User: The target is the DUF424 domain-containing protein from Methanocella: MMCVYLKVYNVGEEVLVAVCDEGLLGKEFSEGEVHLKVSMAFYGDESADYDEVVSALQDATIANLVGEQSVACAVENGFADASDVIYIEGVPHVQMVCM

The starting nanobody, numbered sequentially like the target: EVQLVESGGGVVQPGGSLRLSCAASGFNFLIYVDHWVRQAPGKGPEWVSSIDAFGTLILYADSVKGRFTISRDNSKNTLYLQMNSLRPEDTALYYCARTDHGGLFVRPRGGDLDYSSQGTLVTVSS

Computed backbone of the complex, before any changes:
């Protein structure tokens, strides 16, 4: 069972899909010059299953994903390339634009 | 047409604070990464800080880490730089800039900037 939060934003012509693993919400990570902030205001606290995440990503023009489950879902379904994934304190993150 | 207009520069004593603002117009603010860059008298440009469109990824140069805070207000299309514990070596022309697409970045290089503002002078008197 997938344990993620999903939030969808419609801003002008953009459809932004934000996904983070449930255990990461509210946390911050830093490595070198880079800071990763998993804010509740952005990712929300509404749970979603695998099929809901896949469906949301199909409609997205922008996606922002944090965590092993969230990022794996996007990569497995071809929404993101594994080579674009970065890691901050071992936490994977990927962003996609113009999907 | 794209515009970036900064404000908030001035003269302060060492240890003081200033808040710079950069108002953006003419583009979709949500799909660009924003930066603060500074140029001290007689020196080349120095990258200061960056923030992605979502506030998820934030970067600081080592020289300002812990003293400066970058932020953005997407409802006002405005980028901010809160500068605390200012030092004489922070004296520079500060300008805001964007890169030509959203996503991950490390730091802009000279050829990477899509558009930049004219700059606002910050002087930290010794």
């Amino acid at each position: 069972m997938m344990c993620v939060y999903l939030k969808v934003y419609n801003v002008g012509e953009e459809v932004l899909v934000a996904v983070c693993d449930e255990g990461l919400l509210g946390k911050e990570f830093s490595e070198g010059e880079v800071h990763l902030k998993v804010s509740m205001a952005f990712y929300g606290d509404e749970s979603a299953d695998y099929d809901e995440v896949v469906s949301a990503l199909q409609d997205a023009t922008i996606a922002n994903l944090v965590g092993e489950q969230s990022v794996a879902c996007a990569v497995e379904n071809g929404f993101a390339d594994a080579s674009d994934v970065i890691y901050i304190e071992g936490v994977p993150h990927v962003q996609m634009v113009c999907m | 047409e794209v515009q970036l207009v900064e404000s908030g520069g001035g003269v302060v004593q060492p240890g003081g604070s200033l808040r710079l603002s950069c108002a953006a117009s003419g583009f979709n603010f949500l799909i660009y990464v924003d930066h603060w860059v500074r140029q001290a008298p007689g020196k080349g440009p120095e990258w200061v800080s960056s923030i992605d469109a979502f506030g998820t990824l934030i970067l600081y140069a080592d020289s300002v880490k812990g003293r400066f805070t970058i932020s953005r207000d997407n409802s006002k299309n405005t980028l901010y730089l809160q500068m605390n514990s200012l030092r004489p070596e922070d004296t520079a022309l500060y300008y805001c800039a964007r890169t030509d697409h959203g996503g991950l970045f490390v730091r802009p290089r000279g050829g990477d900037l899509d558009y930049s503002s004219q700059g606002t002078l910050v002087t930290v008197s010794s």

All structures and outcomes here are a model's predictions, plausible but untested by experiment.

What do the binder swaps I31R and G102I do?

Advisor: I31 rests against target E14 and I62, and G102 grazes target V97. The pair is predicted to strengthen binding greatly and becomes the template. R31 forms a salt bridge with E14 and lies against V97, while binder N28 gains a hydrogen bond to E14. I102 has no lasting contact, so charge pairing probably explains the gain.

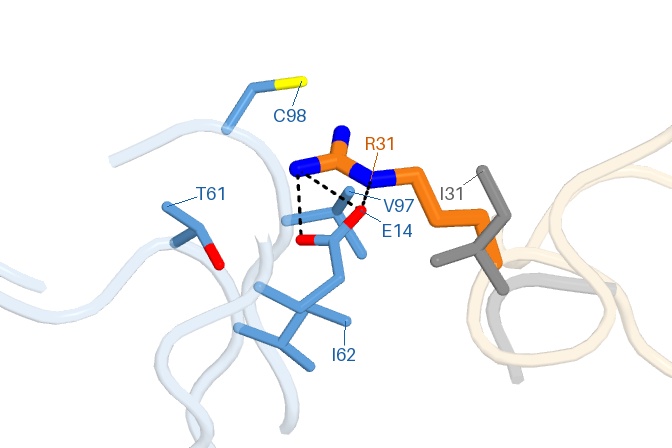
I31R near target E14 and V97, with the old side chain gray, the new one orange and target residues blue. Throughout, dashed lines are the polar contacts of just the one model drawn; the text follows the consensus of the predictions, so the two can differ.

User: What about N28Y, R31L, F54V and R107H?

Advisor: N28 and R31 hold target E14, F54 sits against target L16, F42 and I62, and R107 pairs with target E33. Computed binding goes down. Both salt bridges disappear and the smaller V54 reaches only F42; any of these losses may contribute.

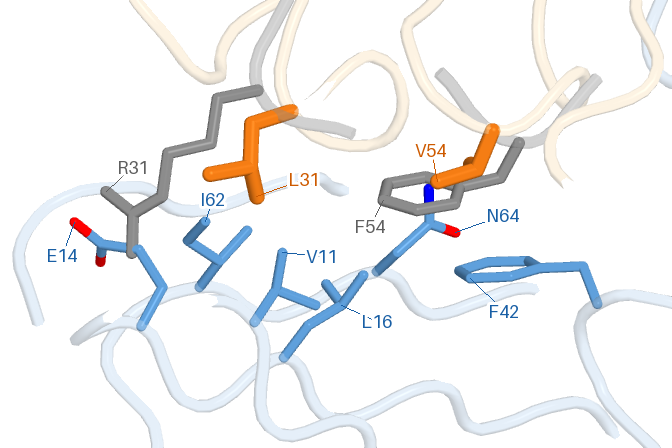
R31L and F54V near target E14, L16 and F42, with the old binder laid onto the new pose.

User: And N28T, R31F, H101P and F105L?

Advisor: N28 and R31 engage target E14, while H101 and F105 touch target V97 and I86 respectively. The modelled interaction gets much weaker. F31 lies against target V11, E14 and I62 but cannot pair charges, and the other three lose their contacts, probably adding to the cost.

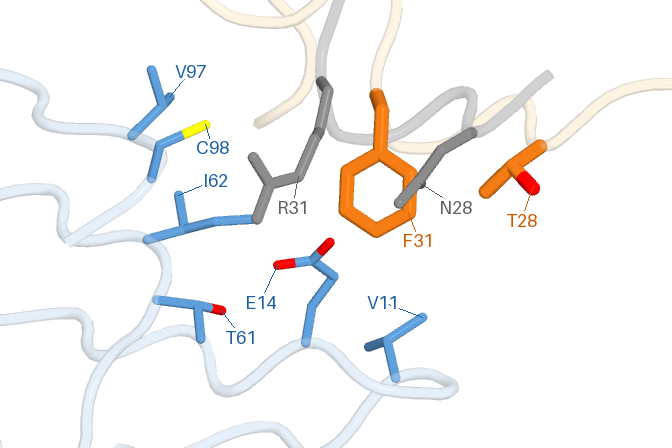
R31F and N28T near target V11, E14 and I62.

User: How do T56N, H101L, L104N and R107T fare?

Advisor: T56 hydrogen-bonds to target Y43 and N64, H101 touches target V97, L104 has no stable partner, and R107 pairs with target E33. This round is predicted to weaken binding sharply. N104 reaches target D84 and I86, but losing the Y43, N64 and E33 links likely outweighs that.

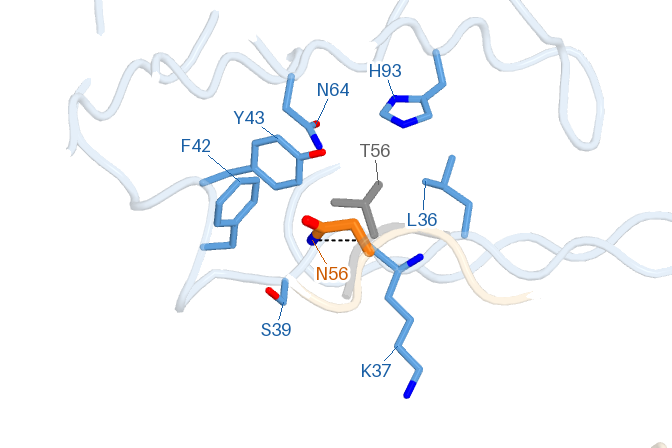
T56N near target K37, Y43 and N64.

User: What about T56L with R107A?

Advisor: T56 bonds to target Y43 and N64, and R107 to target E33. Computed binding drops. L56 keeps a backbone bond to target K37 but lacks threonine's hydroxyl, and A107 loses the salt bridge. Either could be responsible.

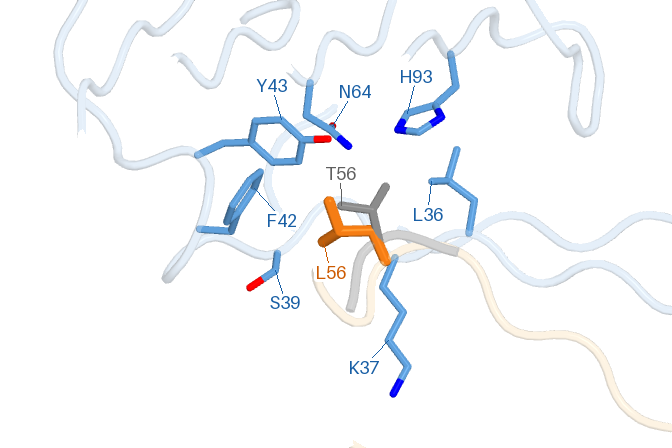
T56L near target F42, Y43 and N64.

User: And R31N, H101M, F105I and R107K?

Advisor: The old residues contact target E14, V97, I86 and E33, in that order. The modelled interaction becomes far weaker. K107 preserves its salt bridge, so the likelier cause lies with the other three, which keep little or no contact.

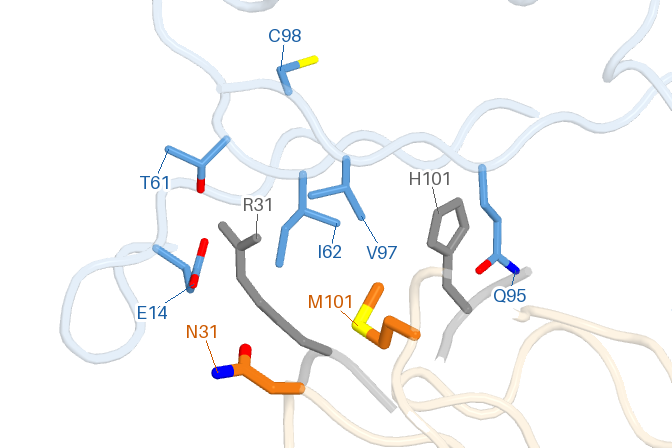
R31N and H101M near target E14, I62 and V97.

User: What happens with R31K and I102R?

Advisor: R31 meets target E14 and V97, while I102 has no regular partner. Computed binding goes up, making this the template. K31 keeps the salt bridge, touches target M99 and hydrogen-bonds to the backbone of target C98. These additions may explain the gain, since R102 finds no partner either.

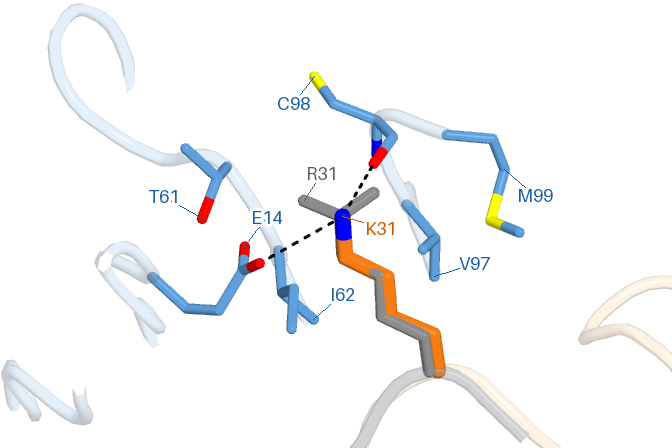
R31K near target E14, C98 and M99.

User: How about L30M, K31W, T56Y and F105V?

Advisor: On the target, L30 touches V11, K31 pairs with E14, T56 bonds to Y43 and N64, and F105 touches I86. Predicted binding weakens greatly. The pose shifts, and although binder R102 takes up E14, binder N28 and D52 lose their hydrogen bonds. Y56 bonds to target N64 and Q95 but not Y43. The two bulky rings may be displacing the binder.

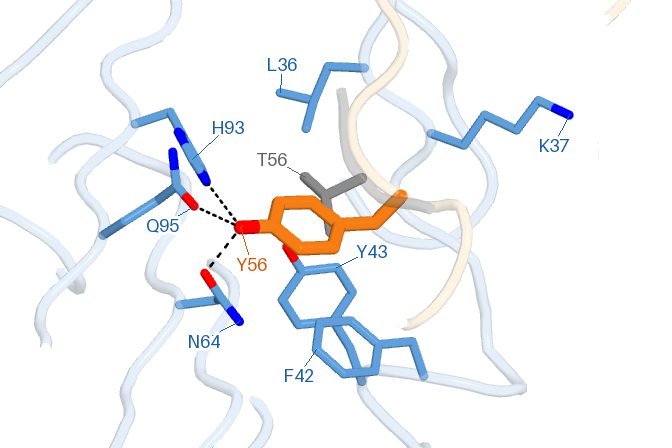
T56Y near target Y43, N64 and Q95.

User: And N28I with T56V?

Advisor: N28 hydrogen-bonds to target E14, and T56 to target Y43 and N64. Computed binding falls steeply. Those bonds vanish, and binder K31 lets go of target V97, C98 and M99. Valine is about threonine's size, which suggests that polarity matters here, though N28I may share the cost.

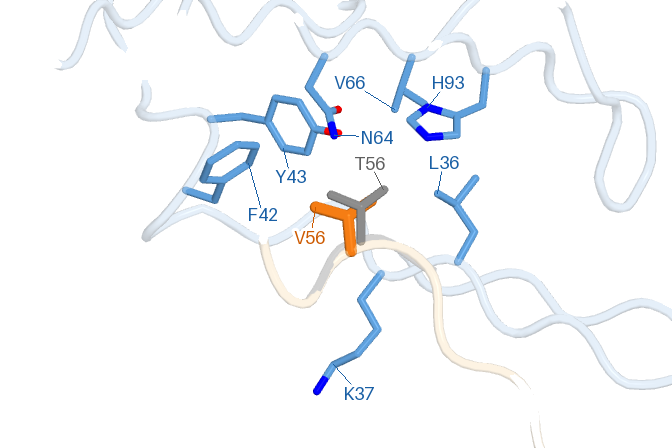
T56V near target F42, Y43 and N64.

User: What do Y32A, D52S, I58T and F105W do?

Advisor: On the target, Y32 grazes M99, D52 bonds to Q95, I58 pairs backbones with H35, and F105 touches I86. The modelled interaction gets weaker. T58 retains the backbone pairing, but the others lose contact and binder T56 loses its side-chain bonds. The thinner hydrogen-bond network is a plausible cause.

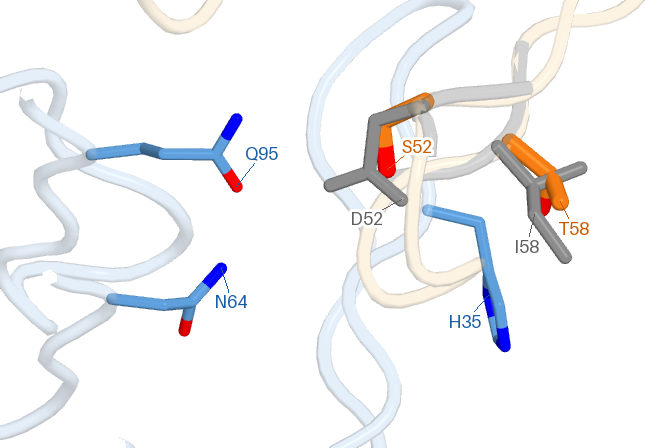
I58T and D52S near target H35, N64 and Q95.

User: What about K31R, G55S, L104T and G110L?

Advisor: K31 holds target E14 and V97 through M99, G55 and L104 skim target K37 and Q95 respectively, and G110 has no stable contact. The set is predicted to strengthen binding and becomes the template. R31 keeps the E14 and C98 bonds, while S55 and L110 add no contacts. T104 touches target I86 and hydrogen-bonds to the target backbone at D84 and Q95, a possible source of the gain, though this round does not isolate it.

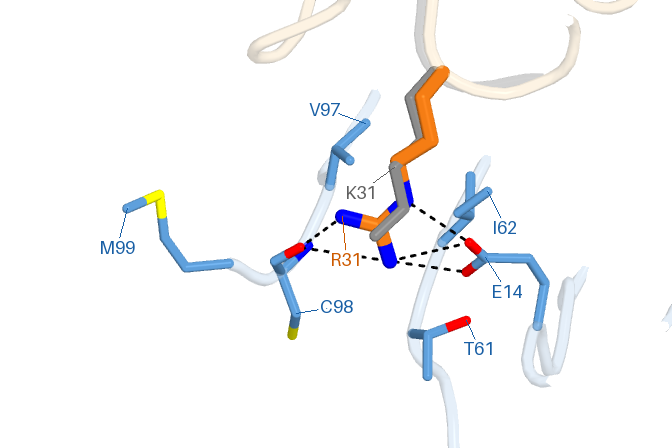
K31R near target E14, V97 and C98.

User: And D100P, T104V, F105L and V106P?

Advisor: Only T104 has steady contacts, with target D84, I86 and Q95. Computed binding is essentially unchanged, so the template stays. V104 nestles against target I86, V94 and Q95, perhaps making up for the lost hydrogen bonds with nonpolar contact.

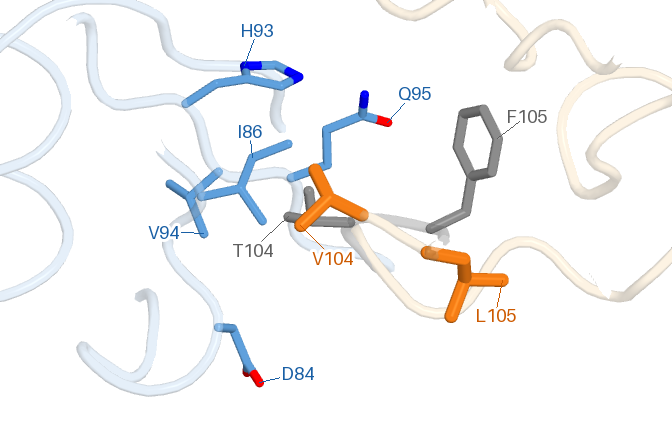
T104V and F105L near target D84, I86 and Q95.

User: How do S55W and T56W fare?

Advisor: S55 brushes target K37, and T56 bonds to target Y43 and N64. The modelled interaction weakens greatly. W56 touches more of the target but makes neither bond, and binder Y60 loses its backbone pairing with target E33. The added bulk may disturb the neighboring strand.

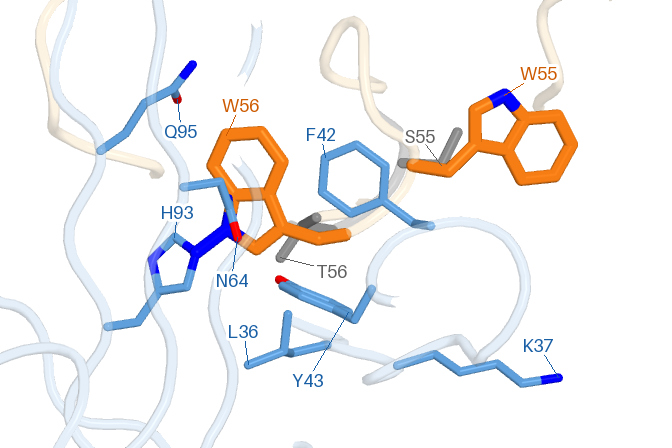
T56W and S55W near target K37, Y43 and N64.

User: What about F54S with R107H?

Advisor: F54 covers target L16, F42 and I62, and R107 pairs with target E33. Computed binding declines. S54 keeps F42 and bonds to target N64, while H107 hardly reaches E33. The new bond apparently cannot replace the lost hydrophobic contact and salt bridge.

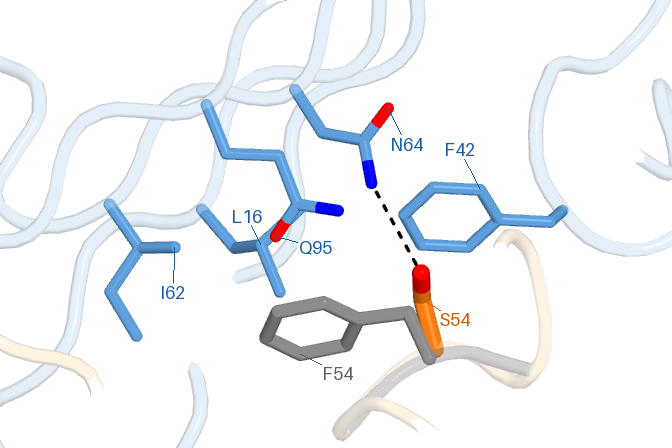
F54S near target L16, F42, I62 and N64.

User: And R31V with T56W?

Advisor: R31 pairs with target E14, and T56 bonds to target Y43 and N64. These swaps are predicted to weaken binding severely. The binder cannot be placed reliably, so there are no contacts to explain the result.

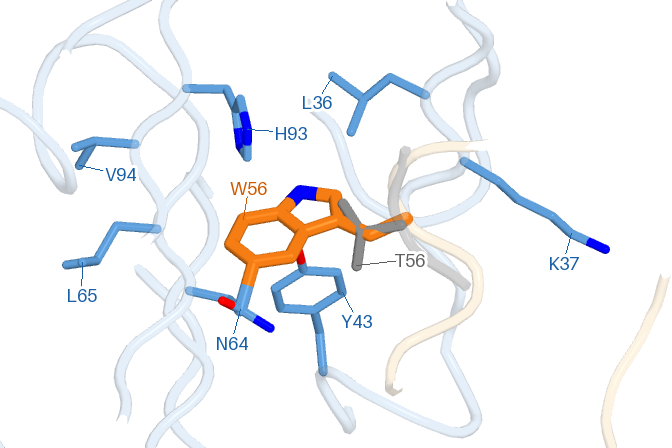
T56W near target K37, Y43 and N64.

User: What happens with T56Y and R107K?

Advisor: T56 again bonds to target Y43 and N64, and R107 to target E33. Computed binding goes far down, with a pose too uncertain to interpret. Since K107 kept its salt bridge earlier, tyrosine is the likelier cause.

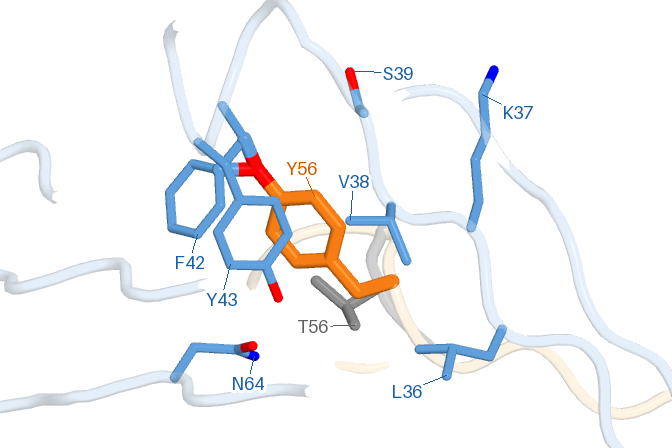
T56Y near target F42, Y43 and N64.

User: How about F54L and T104W?

Advisor: F54 lies against target L16, F42 and I62, and T104 engages target D84, I86 and Q95. The modelled interaction is much weaker. L54 touches just L16 and target N64, and W104 only skims Q95, suggesting a poorer fit at both sites.

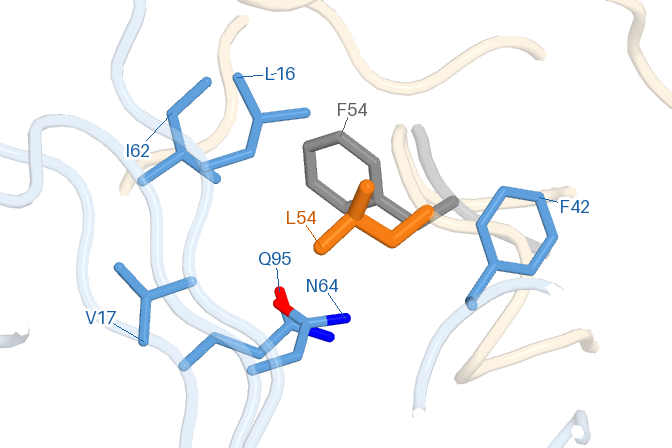
F54L near target L16, F42 and I62.

User: And R31L, S55T, L59R and R102N?

Advisor: On the target, R31 holds E14, V97 and C98, S55 grazes K37, and L59 touches E33 and V34; R102 has no steady partner. Predicted binding weakens. R59 gains a salt bridge to E33 but leaves V34, and L31 loses the E14 and C98 bonds. The new charge pair seemingly does not offset those losses.

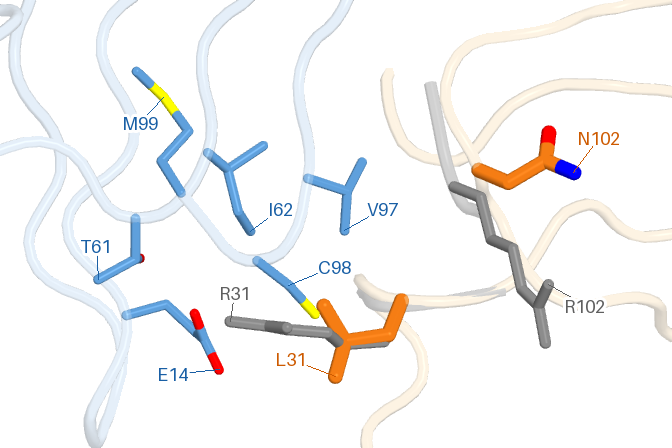
R31L and R102N near target E14, V97 and C98.

User: Which design ranks highest, and what does this target want?

Advisor: The template from the K31R, G55S, L104T and G110L round ranks highest: EVQLVESGGGVVQPGGSLRLSCAASGFNFLRYVDHWVRQAPGKGPEWVSSIDAFSTLILYADSVKGRFTISRDNSKNTLYLQMNSLRPEDTALYYCARTDHRGTFVRPRLGDLDYSSQGTLVTVSS

It differs from the start by I31R, G55S, G102R, L104T and G110L, and its predicted binding is far stronger, with a confidently modelled interface.

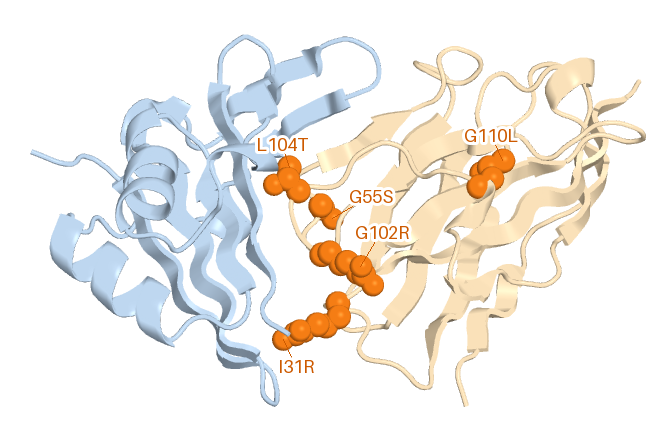
The whole final complex, with the target pale blue, the binder pale orange and side chains that differ from the start as orange spheres.

Every round combines swaps, so preferences at single positions are inferences. The predictions favor a binder whose backbone at 56, 58 and 60 pairs with target K37, H35 and E33. They favor a small hydroxyl-bearing threonine at 56 for target Y43 and N64, and phenylalanine at 54 for the hydrophobic patch of target L16, F42 and I62.

The target's glutamates suit positive partners: arginine or lysine at binder 31 for E14, supported by binder N28, and arginine at 107 for E33. Binder D52 and H101 hydrogen-bond to target Q95, and a compact threonine or valine at 104 fits beside target I86.

The predictions disfavor designs that remove those positive charges, shrink binder F54, put tryptophan at 104, or replace binder T56, whether with a bulky ring, a nonpolar side chain or asparagine.